Engineer: The target is translation initiation factor 1A: MSSKKELEKEEQKKQEEIRRAKLPRKENLELFGVVLQLFGGDQIKVSCEDGIERMCRIPGKIKKRVWIRERDIVIVRLWDFQPIKADIIWRYTGVQAEHLKKKGFLNKLPL

The starting nanobody, numbered sequentially, is: EVQLVESGGGLVQPGGSLRLSCAASGRTSGILVVGWFRQAPGKGRELVASIRIIFGSTYYPDSVEGRFTISRDNAKRMVYLQMNSLRAEDTAVYYCAAKVLERGLRFKIYWGQGTQVTVSS

In silico complex, binder last:
Amino acid sequence: MSSKKELEKEEQKKQEEIRRAKLPRKENLELFGVVLQLFGGDQIKVSCEDGIERMCRIPGKIKKRVWIRERDIVIVRLWDFQPIKADIIWRYTGVQAEHLKKKGFLNKLPL
Amino acid sequence: EVQLVESGGGLVQPGGSLRLSCAASGRTSGILVVGWFRQAPGKGRELVASIRIIFGSTYYPDSVEGRFTISRDNAKRMVYLQMNSLRAEDTAVYYCAAKVLERGLRFKIYWGQGTQVTVSS
């Protein structure tokens, strides 16, 4: 099997993954964030693109599907009336995060 | 800036009903969530209803679920709280609050002055 064919297949996979990357909608109280630190009890400190660090929870739906690690790029959804709390609603893959960074979407995060 | 003015408070007997209104003015296009809070003497404020203005989804804590209904009239820039089956423990000052997205990606909460609701025999 040629390494050229494997590279083409891998590039197609990366492009499909990039197409699935959704963006946070500010009208839904959604922001980009970067994971700073994991705490016990499913509490995660996230630096958000509005310049605020928040203690975030992982909803059970997300908790069952993904492992969150330090430096992951995420979408958080802010709580309605508690300004320093949010939920993590999405975690980007490395390929998606690299694409978002190249396009300038992550410029307000401390990366 | 957003200004919120509550109205519709008053004295009502147990089991009665009351409808509160919250009128919004100023830069209202950035309002994303409106909530009703209440504060009884000597206690903290507690959220009793909220509504996301664009999508209409609502939230109620267990203490008022089934008795209180929040609704909106976007054209009139009004949010309402219908309170049914009122009890003495619902006695409080009721406040309207709005979470607003402002320039520079700032989320800010504005509060009204409050309206008194008294449930008494």

How does it sit?

Analyst: Binder V33, I109 and framework residues F37 and L47 gather around target F81. In CDR3, F107 rests against target L29, L31 and L78, while CDR2's R52 forms a salt bridge with target D80. All structures and binding effects here are model predictions, and experiments might disagree.

Engineer: What does V33K+V34L+L105F do in the first round?

Analyst: It ranks far worse, with no reliable pose. Binder V33 lay against target D80 and F81, V34 grazed F81, and L105 met K26, L31, E49 and D50. Added charge or bulk may fit poorly, but the mutations cannot be separated.

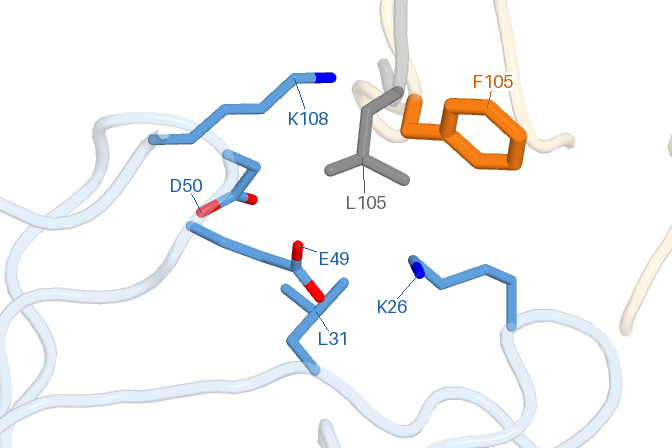
L105F overlaid on the earlier pose near target K26, L31, E49 and D50, with the old side chain gray, the new orange and the target blue. Only one of the repeated predictions is pictured each time, with dashes for its possible hydrogen bonds; the text follows the consensus of the predictions, so the two can differ.

Engineer: And L105->T alone, in CDR3?

Analyst: That is predicted to impair binding. Threonine keeps target K26, L31 and E49 but loses D50, perhaps through its shorter reach.

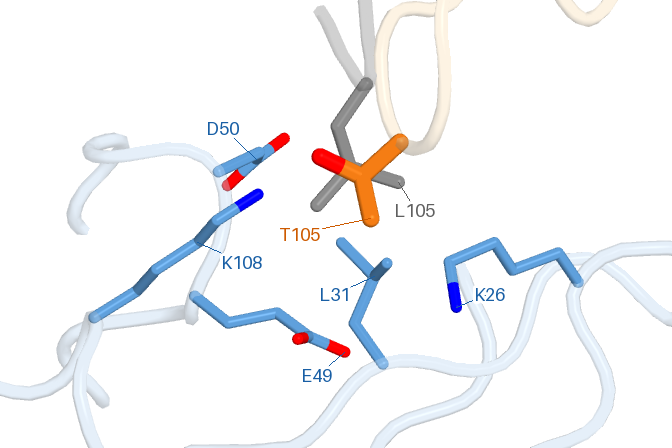
L105->T beside target K26, L31, E49 and D50.

Engineer: What about F107->P?

Analyst: A large predicted loss, with no dependable placement. Proline removes the aromatic ring from target L29, L31 and L78 and constrains the CDR3 backbone; either could matter.

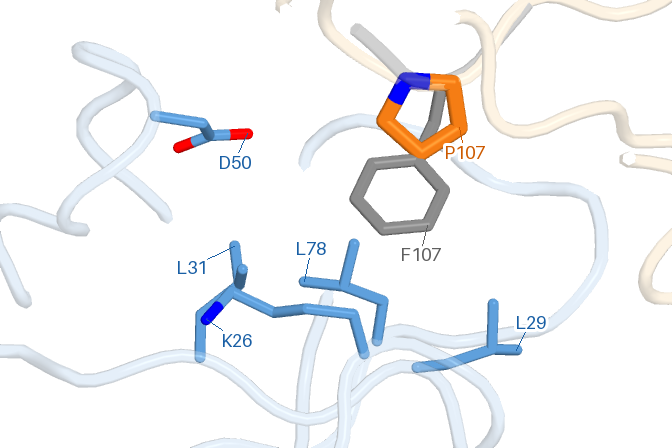
F107->P overlaid on the earlier pose near target L29, L31 and L78.

Engineer: How does L32R+R52K+L105D fare?

Analyst: It is computed to be strongly unfavorable, and the pose is uncertain. Binder L32 touched target E27 and L29, while R52 bridged to D80 and hydrogen-bonded to N28's backbone. Both leucines become charged, and aspartate at 105 might repel target E49 and D50, though no single cause is isolated.

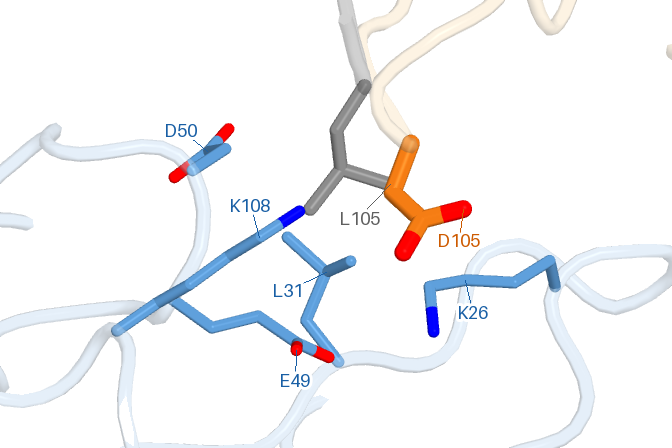
L105->D near target K26, E49 and D50.

Engineer: And L32->M, in CDR1?

Analyst: It ranks far worse. Methionine still meets target E27 and L29; elsewhere, binder V33 gains target L29 and binder L105 loses target L31. These small shifts don't explain so large a drop.

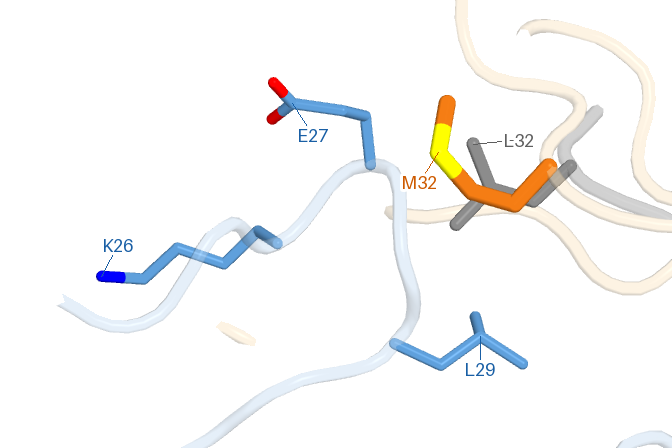
L32->M beside target E27 and L29.

Engineer: What comes of F107N+I109H?

Analyst: The pair is predicted to impair binding severely, leaving no trustworthy pose. Both hydrophobic side chains turn polar, which probably suits neither the target leucines at binder 107 nor target F81 at binder 109.

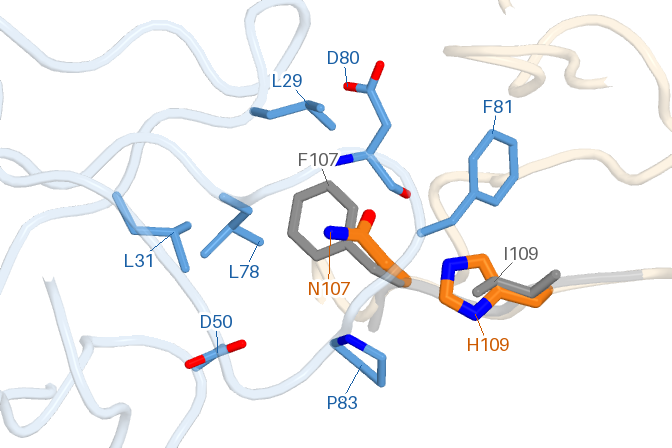
F107N+I109H overlaid on the earlier pose near target L29, L31, L78 and F81.

Engineer: And L32I+R52P?

Analyst: A predicted loss. Neither new residue keeps a steady contact, so the salt bridge to target D80 goes. The binder shifts, gaining contacts at target F81 and P83 while its CDR2 leaves E27 and N28. Either mutation could be responsible.

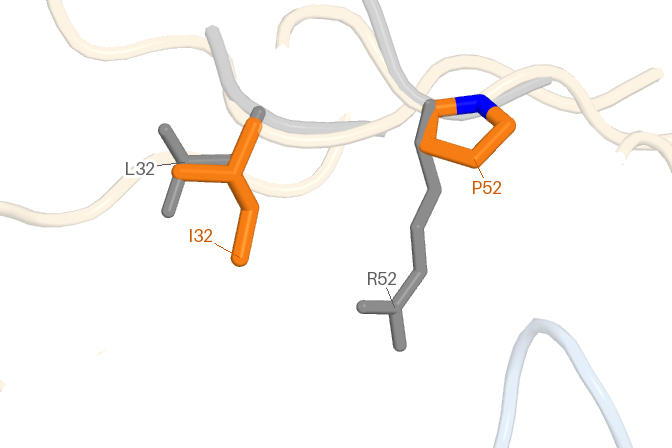
L32I+R52P, with the old binder overlaid on the new pose and no target residue close enough to draw.

Engineer: What does K99->I do in CDR3?

Analyst: It ranks better and becomes the running best. Lysine touched target L29 and D80 and hydrogen-bonded to the backbone of W79 and D80. Isoleucine gives up those bonds but lies against D80 and F81, suggesting that nonpolar cover beside the ring is worth more.

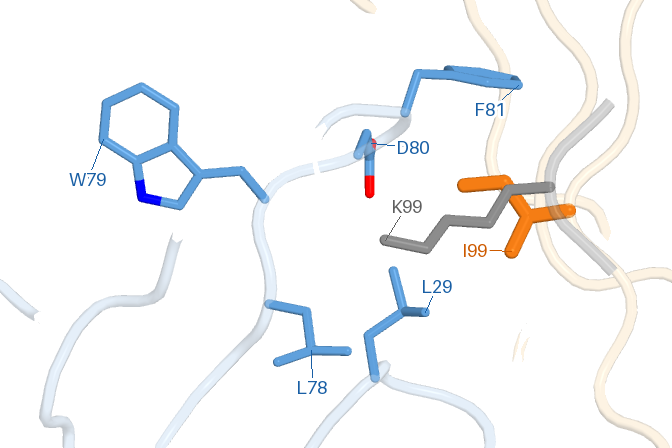
K99->I near target L29, W79, D80 and F81.

Engineer: Building on that, what about V33I+L105T+R106Q?

Analyst: This is computed to be favorable, and all three carry forward. Binder I33 keeps target F81 and trades D80 for L29, a better match for a hydrocarbon side chain. T105 retains target E49 and D50 but loses K26 and L31. Q106 hydrogen-bonds to D50's backbone, where arginine had no steady contact. L105->T alone ranked worse earlier, so it may be offset here or suit its new neighbors.

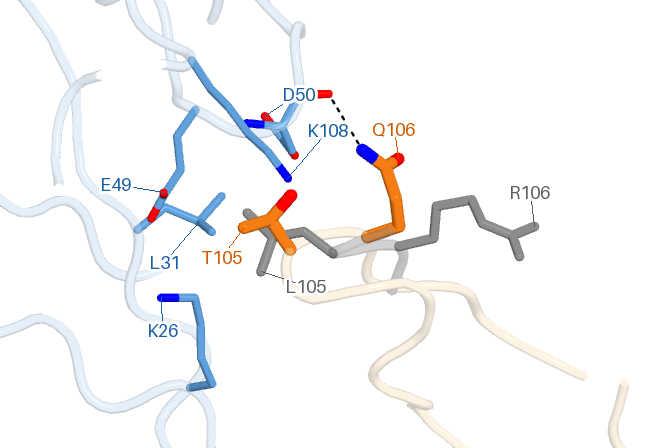
L105T+R106Q near target K26, L31, E49 and D50.

Engineer: And I109->D?

Analyst: It ranks below the running best. Isoleucine now spans target F81 and P83; aspartate keeps only F81, and binder T105 loses target D50. A carboxylate is probably a poor partner for those nonpolar rings.

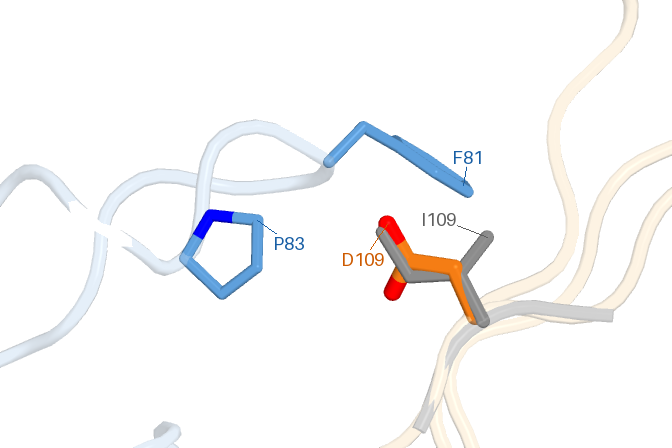
I109->D beside target F81 and P83.

Engineer: How about A97Y+L101M, both in CDR3?

Analyst: A large predicted loss, without a credible pose. Binder A97 sat against target F81 and L101 against K26. Tyrosine may overcrowd the space around F81, although methionine could contribute too.

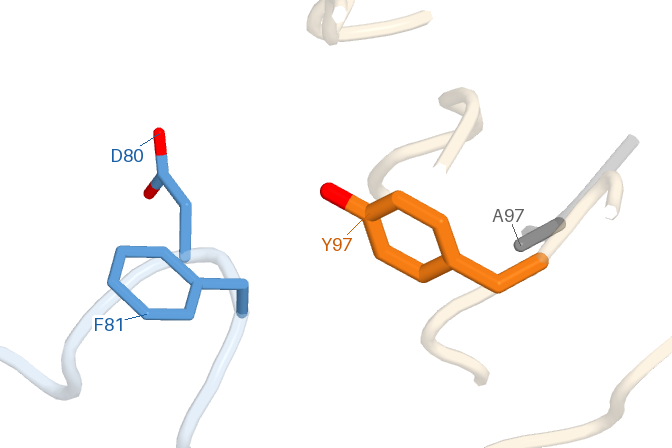
A97->Y near target D80 and F81.

Engineer: What happens with R103G+G104D?

Analyst: The pair is predicted to improve binding and joins the running best. Binder R103 only brushed target K108, and glycine makes no steady contact. D104 grazes target K26, as G104 did, and also K108. Such light contacts explain little, but a more negative loop plausibly suits these lysines.

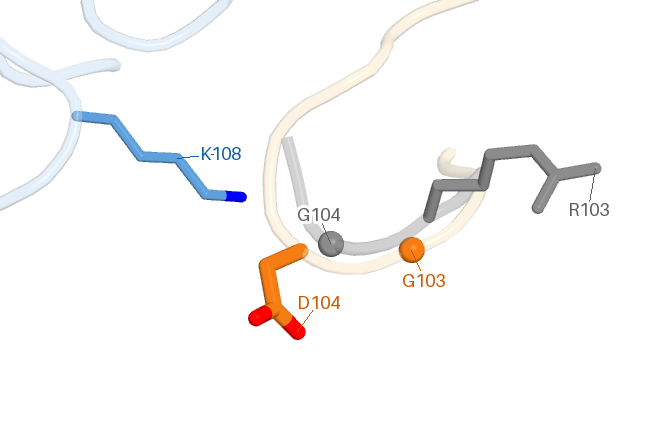
R103G+G104D near target K108.

Engineer: And F107->V?

Analyst: That ranks worse. Phenylalanine now reaches target K26, L29, L31 and L78, while valine holds only L29 and L78. Binder D104 gains a salt bridge to target K108, apparently too little to offset the lost ring.

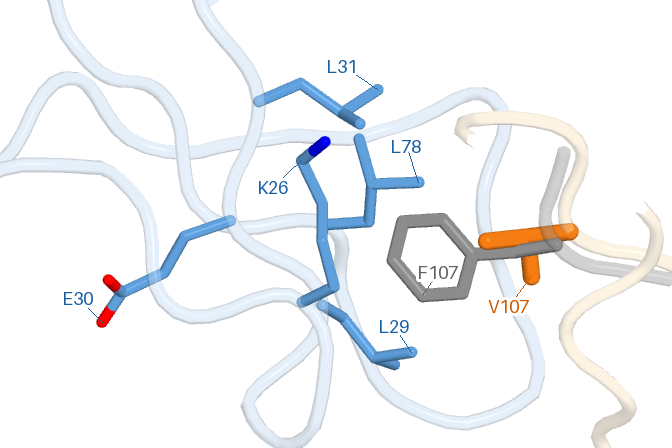
F107->V beside target K26, L29, L31 and L78.

Engineer: What about F107->N by itself?

Analyst: It is computed to be strongly unfavorable. Asparagine only skims target L29 and L78, and binder Q106 loses its bond to target D50, though the D104 salt bridge appears again. Compared with valine, this suggests that polarity adds to the cost of shrinking.

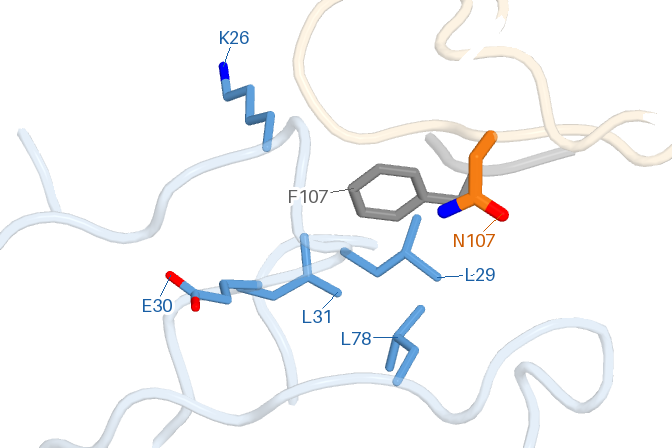
F107->N beside target K26, L29, L31 and L78.

Engineer: How does G35Y+F55H, across CDR1 and CDR2, turn out?

Analyst: It ranks far worse. Binder G35 scarcely met target F81; tyrosine presses against D80 and F81, while binder I33 loses F81. H55 grazes target E27 as phenylalanine did. Tyrosine may displace a useful contact, but its effect isn't isolated.

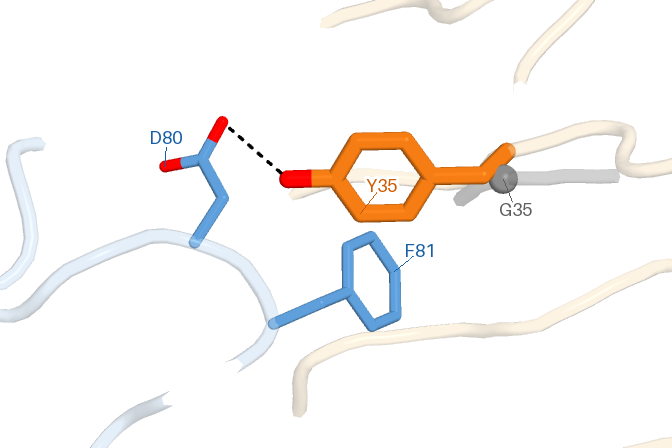
G35->Y beside target D80 and F81.

Engineer: And R52T+I99T+L101I?

Analyst: A predicted loss. Binder T52 loses the salt bridge to target D80. T99 hydrogen-bonds to D80's backbone but gives up isoleucine's packing against L29, D80 and F81, while I101 keeps target K26. The lost bridge and nonpolar cover are both plausible causes.

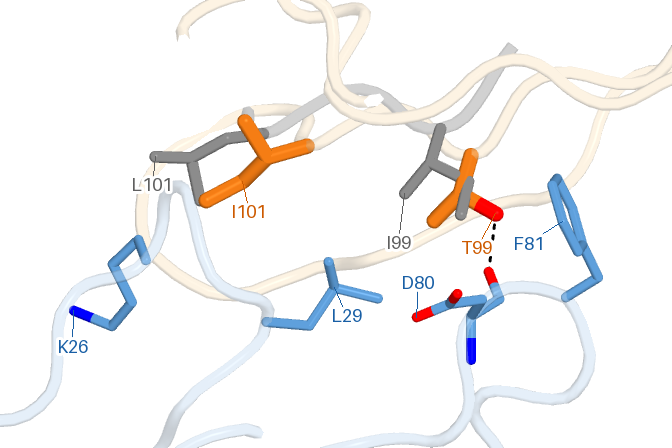
I99T+L101I near target K26, L29, D80 and F81.

Engineer: Which design comes out best overall?

Analyst: The one carrying V33I+K99I+R103G+G104D+L105T+R106Q. It ranks far better than the start, and its interface is predicted with confidence: EVQLVESGGGLVQPGGSLRLSCAASGRTSGILIVGWFRQAPGKGRELVASIRIIFGSTYYPDSVEGRFTISRDNAKRMVYLQMNSLRAEDTAVYYCAAIVLEGDTQFKIYWGQGTQVTVSS

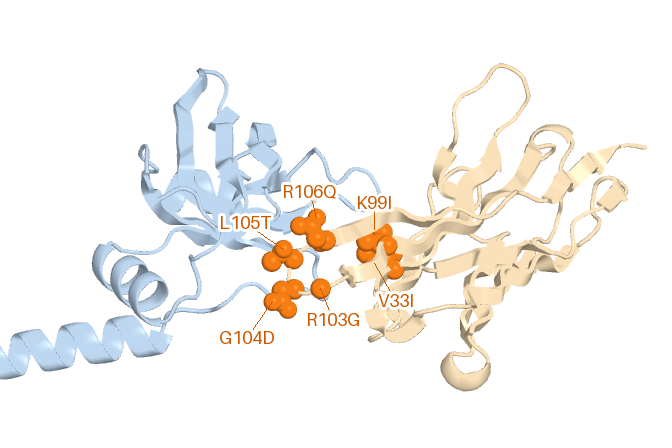
The final complex, with the target pale blue, the binder pale orange and the changed side chains as orange spheres.

Engineer: So what does this target want from a binder?

Analyst: The predictions favor a nonpolar pocket around target F81, formed by binder I33, F37, L47, A97, I99 and I109, and a large hydrophobic side chain, F107, over target L29, L31 and L78. Single mutations give the clearest support to I99, F107, I109 and L32, which meets target E27.

With less certainty, since they changed in groups, the predictions also favor binder R52 paired with target D80, Q106 bonding to target D50's backbone, and G103 with D104 near the target's lysines. They disfavor small or polar residues at binder 107, aspartate at 109, methionine at 32 and, tentatively, bulky rings at 35 or 97, where space beside target F81 appears tight.